The starting design was a 113-residue nanobody directed at a bacterial stage 0 sporulation protein A homolog.

Target sequence: MPKKKIMVIDDNKEFLEELQEMLNLTGYDTVVFSDGTSALKMVSKIKPDVILLDLKLGKKSGFHVASELKRFRKTANIPIIGMTGFYVEKEHAKRMNTVGVKTFLIKPFDSSEAIAKIKAVLKKKK

Starting nanobody: EVQLVESGGGVVQPGGSLRLSCVASRIDVSNRVMAWYRQTPGNQRDWLATIDFDDETIYADSVKGRFTVSRDNAKNTVYLQMNSLRPEDTALYYCRDKTRNYWGQGTLVTVSS

Backbone model:
Amino acid sequence: MPKKKIMVIDDNKEFLEELQEMLNLTGYDTVVFSDGTSALKMVSKIKPDVILLDLKLGKKSGFHVASELKRFRKTANIPIIGMTGFYVEKEHAKRMNTVGVKTFLIKPFDSSEAIAKIKAVLKKKK
Amino acid sequence: EVQLVESGGGVVQPGGSLRLSCVASRIDVSNRVMAWYRQTPGNQRDWLATIDFDDETIYADSVKGRFTVSRDNAKNTVYLQMNSLRPEDTALYYCRDKTRNYWGQGTLVTVSS
Repeated sequence: MPKKKIMVIDDNKEFLEELQEMLNLTGYDTVVFSDGTSALKMVSKIKPDVILLDLKLGKKSGFHVASELKRFRKTANIPIIGMTGFYVEKEHAKRMNTVGVKTFLIKPFDSSEAIAKIKAVLKKKK
Repeated sequence: EVQLVESGGGVVQPGGSLRLSCVASRIDVSNRVMAWYRQTPGNQRDWLATIDFDDETIYADSVKGRFTVSRDNAKNTVYLQMNSLRPEDTALYYCRDKTRNYWGQGTLVTVSS
């Protein structure tokens, strides 16, 4: 079976390296981007099965990336897991849900928690 | 001041069940991402389960199928139902508000024949 492909978008390069290594060791094919613009240019070519998206990519950059993904038919159905260090209350989650970010990982999170979230999201796909 | 108070720990035989409770004060659990962890002496706290705003749950592989996290917003309480307990489940169990990073004091579970 081909490996599931995970795209991670986060401006913290050390975090990206750690997360990529961990996800690859778990059996995923992981591609990382340190900015939303680069990720958006490549997403249709990469065709990831799941996107982990840092919501703090500058002001509203996570919102803009998610909104752009939802606008295009080829990418609108890719599940997005938000990653945030912000206090996440129900109203904030509700706003992000409108652009397709239905679930979150709150930083700092355990590697096992991230893996469990990815598995749960992949299980619900389709 | 925010408090998370765990209860329901105790001594149980292998194969038994326990239900842990985490009663919150000064926060509203319906607005929080809540989680359970456990810790054995000399080790870091291990993540076990998370419940989000929409009651979506995820579990560590070590407890999946045996443990169930749930929430009663009217009682401001989070639960961990633990079934098919094993000696290696012996630990201090913590409730955590991941949204604001508050921890409870822990409740001890001992699984011993």

All structures and outcomes here are computed, with no experimental check. Residues are numbered sequentially along each chain, not by an antibody scheme.

The nanobody lay across a loop, a strand and two helices. Its CDR3 residues T99 and R100 met the target's Y87–E89 loop, and CDR1's V33 rested on strand residue I106. In CDR2, F53 covered target V88–K90 and A93. Binder W47, T50, I58, D61 and K98 lined the target's D110–K119 stretch.

## Step 1: N31D+D54M+T99S

Binder N31 grazed target V88–K90, D54 had no stable partner, and T99 packed against Y87 and V88, hydrogen-bonding to V88's backbone. The variant, modelled with the target, was seemingly a stronger binder and became the running best. S99 kept that bond and added a backbone-to-backbone bond with target Y87, perhaps because a smaller side chain let the loops approach. D31 and M54 gained no contacts.

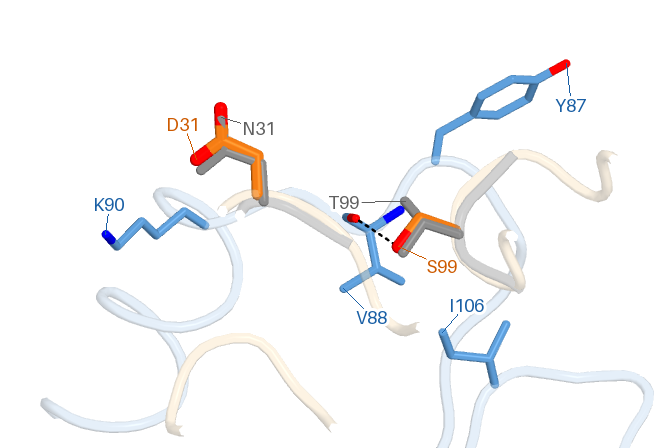
T99S and N31D near target Y87, V88 and K90, with old side chains gray, new ones orange and target residues blue. Dashes in these pictures mark polar contacts in a single prediction; the text follows the consensus of the predictions, so the two can differ.

## Step 2: M54F+I58L

In CDR2, M54 lacked a partner, while I58 lay against target A116 and K117. Binding was predicted to improve, and both mutations were carried forward. F54 reached target A93, plausibly burying more nonpolar surface, and L58 kept the same neighbours. Binder W47 gained a backbone bond to target D110, although S99 lost its bond to V88.

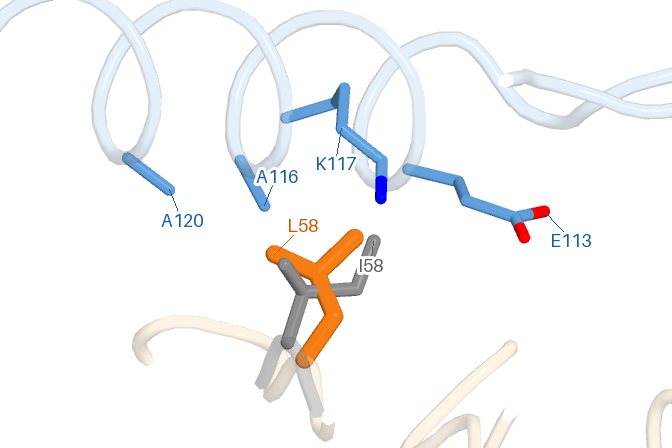
I58L beside target E113, A116, K117 and A120.

## Step 3: L58I+S99T+R100G

Binder L58 touched target A116 and K117, S99 bonded to Y87, and R100 packed on Y87 while forming a salt bridge with E89. Where these mutations were made, predicted affinity slipped. Glycine gave up both of R100's contacts, a likely cost, while T99 lost the Y87 bond and I58 left A116.

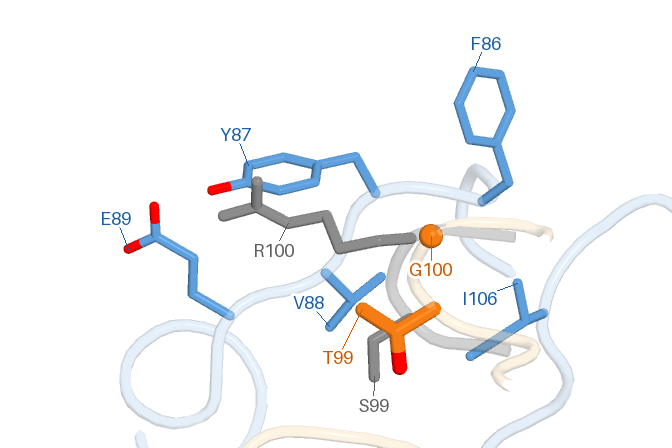
S99T and R100G along target F86–E89.

## Step 4: F54R+L58I+R100E

Binder F54 rested on target A93, L58 on A116 and K117, and R100 on Y87 and E89. The modelled variant was seemingly a far weaker binder. R54 bonded to target K102's backbone, but S99 lost its Y87 bond. E100 still touched Y87, yet probably suffered from bringing negative charge near target E89.

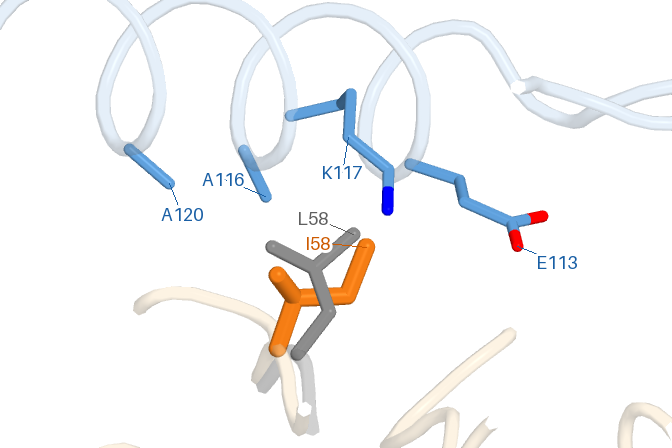
L58I with target A116 and K117.

## Step 5: D31R+L58I+S99R

Binder D31 brushed target K90, L58 met A116 and K117, and S99 bonded to Y87. Predicted binding worsened sharply. R31 paired with target E89 and R99 packed against Y87, but R100 lost both partners. The new arginines may simply have displaced it.

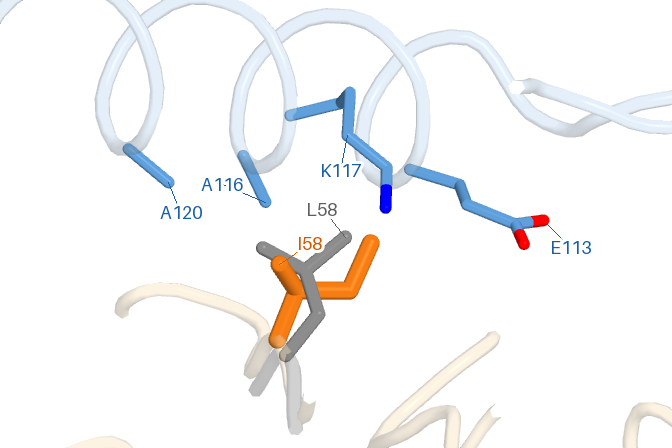
L58I amid target E113, A116, K117 and A120.

## Step 6: F54D+L58I+S99N

These mutations replaced the binder's contacts with target A93, with A116 and K117, and with Y87, respectively. Computed affinity fell. I58 kept its neighbours and N99 bonded to target V88 instead of Y87. D54 found no partner, suggesting that the phenylalanine's packing was missed.

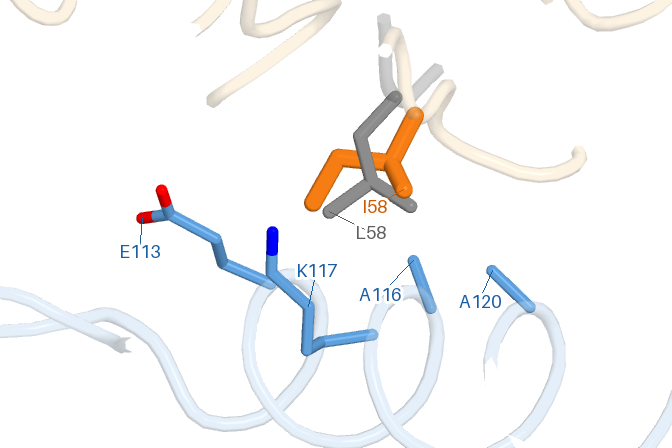
L58I facing target A116 and K117.

## Step 7: L58Y+N101Y

Binder L58 packed against target A116 and K117, and CDR3's N101 against F86. The variant was seemingly a weaker binder in the model. Y58 bonded to target T103 and touched K117 and A120, while Y101 moved to P108. Both rings found new partners but gave up old ones, perhaps a poor exchange.

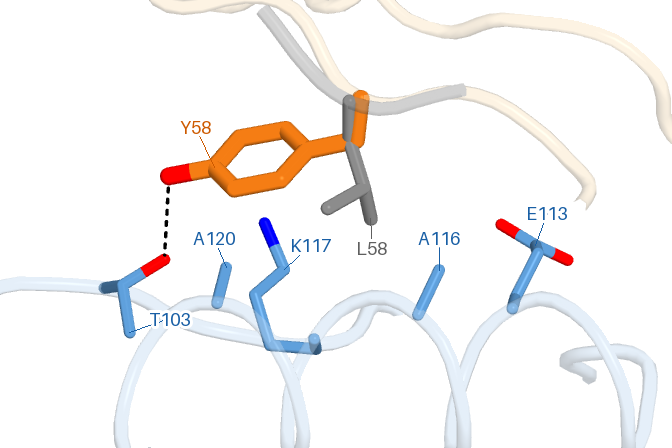
L58Y among target T103, A116, K117 and A120.

## Step 8: L58P+R96F

Binder L58 sat on target A116 and K117, whereas R96 only skimmed F86. Binding was predicted to worsen greatly. P58 scarcely reached the helix, F96 had no stable contact, and binder W47 lost target D110. Proline, which lacks a backbone NH, may have distorted the end of CDR2.

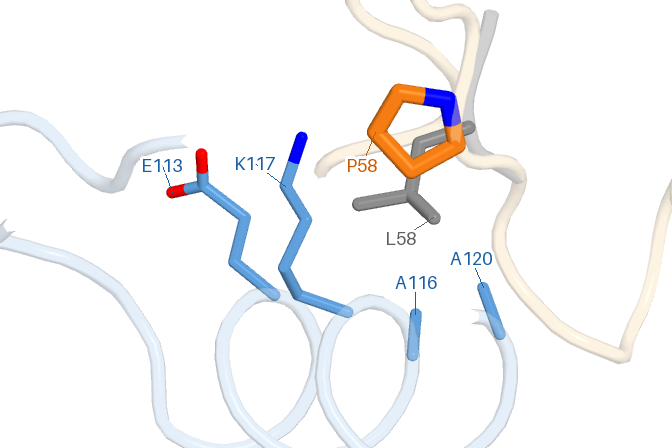
L58P opposite target A116 and K117.

## Step 9: F53M+E56K

The running best still dated from step 2. Its F53 covered target V88–K90, A93 and F104, and E56 formed a salt bridge with K124. With these mutations, predicted affinity climbed, and both were kept. M53 covered the same patch, and K56 bonded to target K102's backbone. Binder F54 gained target K90, and R32 paired with E89, though D31 now lay near that acid too. Flexible methionine may have let neighbouring residues settle closer.

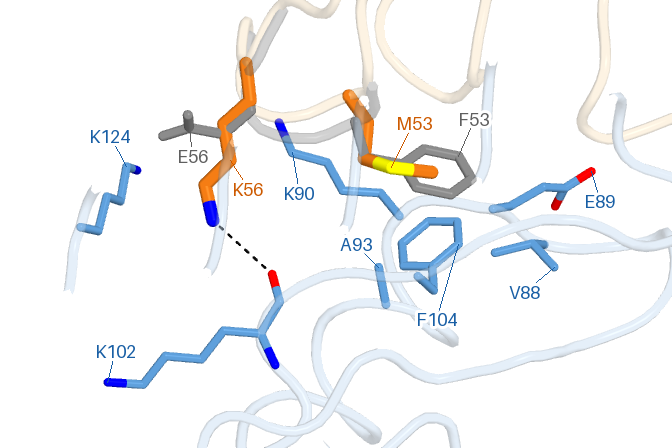
F53M and E56K with target V88–K90, A93, K102, F104 and K124.

## Step 10: M53I+R100M

Binder M53 spanned the target patch from V88 to F104, and R100 engaged Y87 and E89. The modelled variant was seemingly a much weaker binder. Branched I53 missed target V88 and F104, and M100 kept only Y87. With binder R32's salt bridge also gone, target E89 had lost two charged partners, a probable penalty.

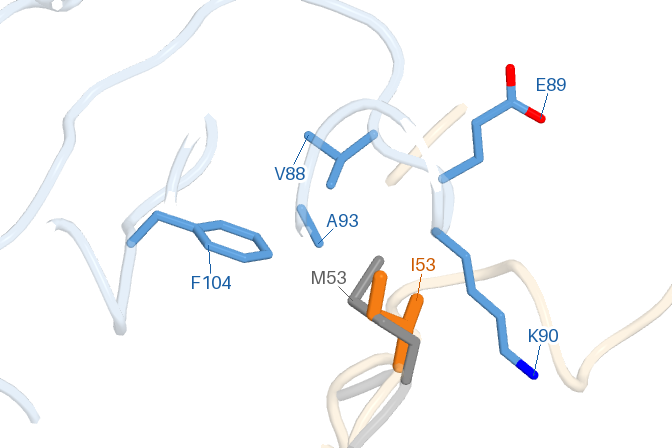
M53I against target V88–K90, A93 and F104.

## Step 11: S30P+S99G+R100D

Binder S30 grazed target K90, S99 bonded to both Y87 and V88, and R100 met Y87 and E89. Predicted binding deteriorated steeply. P30 changed little, but G99 lost both bonds, and D100 retained only Y87. A looser loop and an acid near target E89 could each have contributed.

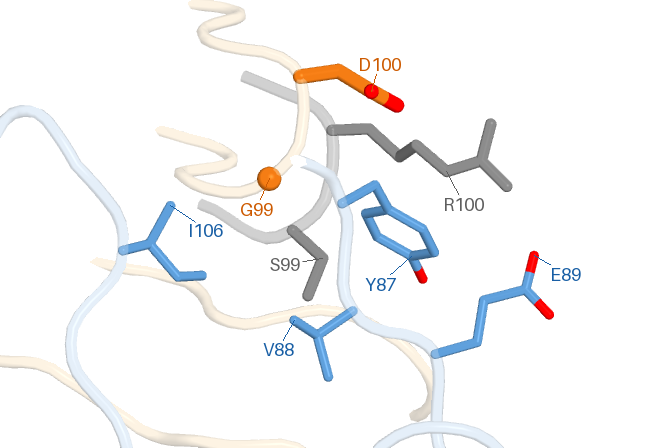
S99G and R100D beside target Y87, V88 and E89.

## Step 12: D31N+F54R+K56E

Binder D31 lay against target E89 and bonded to K90's backbone, F54 packed on K90 and A93, and K56 bonded to K102. Here, computed affinity declined. N31 gained a hydrogen bond to target E89, and R54 took over K102, leaving E56 almost unengaged. Lost packing on target A93, by both F54 and M53, may have outweighed the gain.

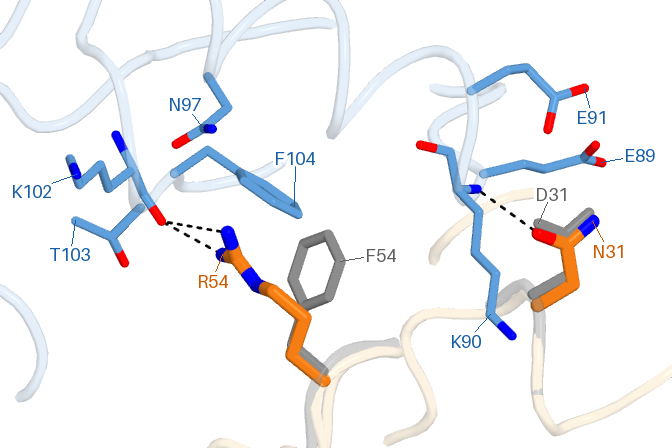
D31N and F54R near target E89, K90 and K102.

## Step 13: D31N+R100Y

Binder D31 sat close to the like-charged target E89, with which R100 formed a salt bridge while touching Y87. The modelled variant was seemingly a stronger binder and became the running best. N31 replaced the likely repulsion with a hydrogen bond. Y100 packed against target Y87 and E89 and also bonded to E89, suggesting that this acid needed a donor but not necessarily a positive charge.

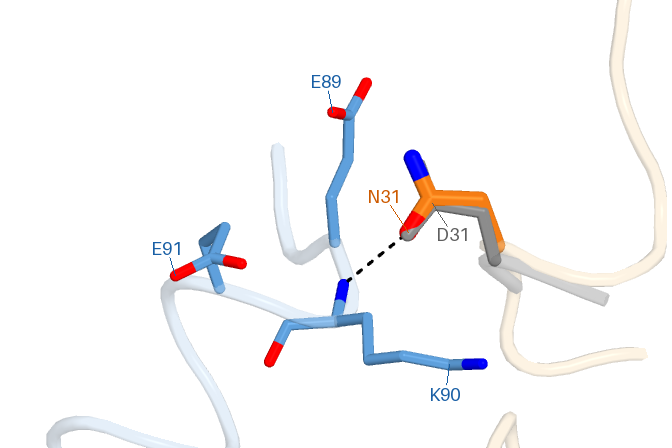
D31N next to target E89, K90 and E91.

## Step 14: M53F+S99N

Binder M53 touched target V88–K90 and F104, and S99 bonded to Y87 and V88. Binding was predicted to worsen markedly. Both replacements preserved these contacts, and F53 added A93, so their own contacts do not explain the result. Binder N31, however, lost target E89 and K90, possibly nudged away by the larger side chains.

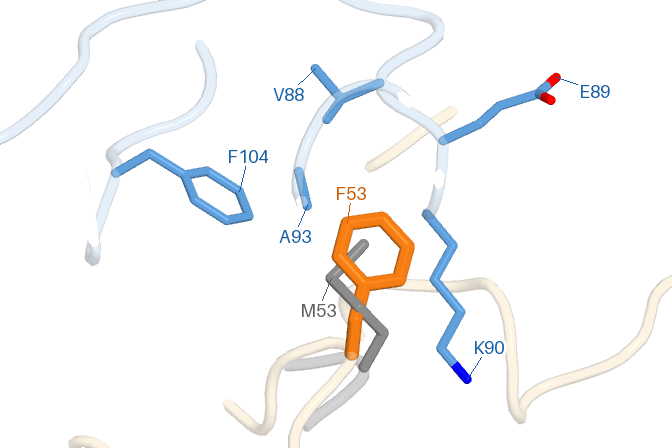
M53F over target V88–K90, A93 and F104.

## Step 15: N31H+S99P

Binder N31 bonded to target E89 and K90, and S99 to Y87 and V88. With these mutations, predicted affinity dropped far. H31 made only glancing contact, P99 packed on target G85–Y87 and I106 without either bond, and Y100 lost E89. Packing apparently could not replace the hydrogen-bond network.

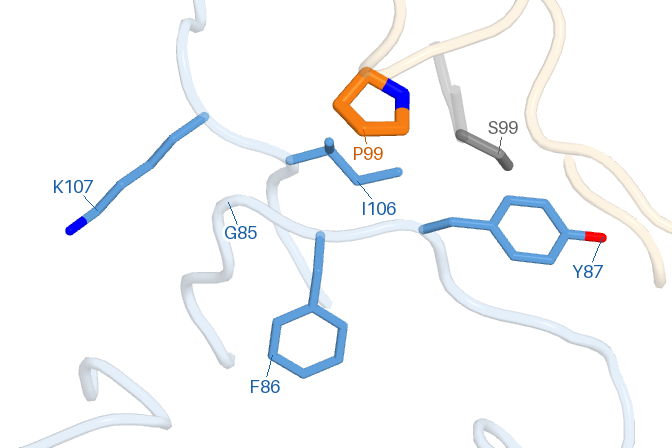
S99P near target G85–Y87 and I106, with the old binder laid onto the new pose.

## Step 16: S30E+K98Y

Binder S30 brushed target K90, and K98 formed a salt bridge with E113. The variant was seemingly a far weaker binder, and its modelled position was too uncertain to assign contacts. Removing the salt bridge is a plausible cause, though S30E may share responsibility.

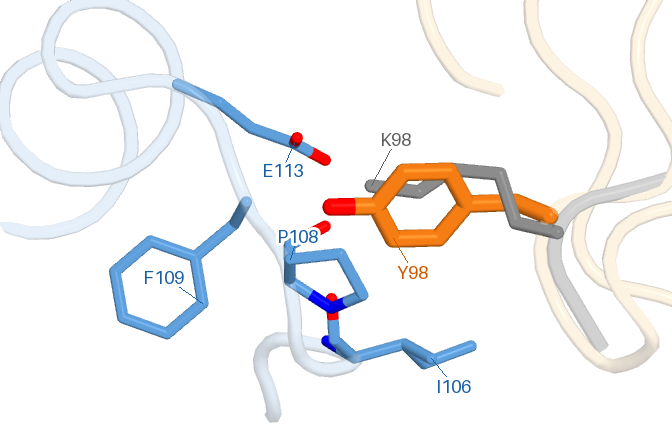
K98Y near target I106, P108, F109 and E113, with the variant laid onto the earlier design's pose.

## What this target wants

The best design came from step 13 and carried F53M+D54F+E56K+I58L+T99S+R100Y. Its interface was confidently modelled, and it was predicted to bind far better than the starting nanobody.

Final sequence: EVQLVESGGGVVQPGGSLRLSCVASRIDVSNRVMAWYRQTPGNQRDWLATIDMFDKTLYADSVKGRFTVSRDNAKNTVYLQMNSLRPEDTALYYCRDKSYNYWGQGTLVTVSS

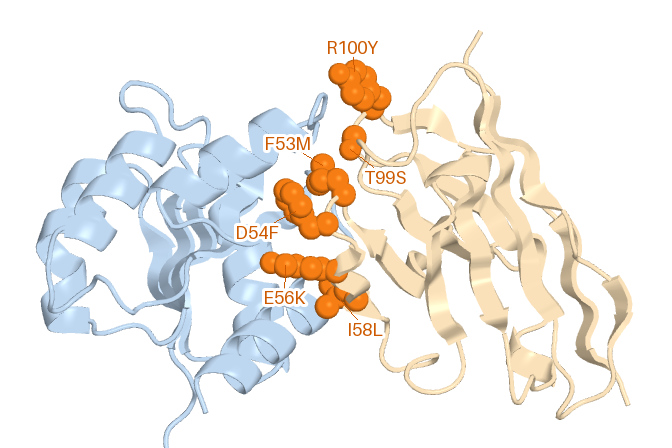
The final complex, with the target pale blue, the binder pale orange and mutated side chains as orange spheres.

No mutation was tested alone, so individual preferences remain inferences. At the target's Y87–E89 loop, the predictions favored a small serine at binder position 99, bonded to the backbone, and neutral donors for E89 at N31 and Y100. Around target K90, A93 and F104, they favored flexible M53 beside aromatic F54. K56 accompanied a gain but had no steady contact in the final model.

Along the target's D110–K119 stretch, the favored design placed leucine at 58 and retained W47 for packing, T50 and K98 for target E113, and D61 for target K119. The predictions argued against acids or nonpolar side chains at binder position 100, charges at 54, proline at 58 or 99, larger residues at 99, and giving up the lysine at 98.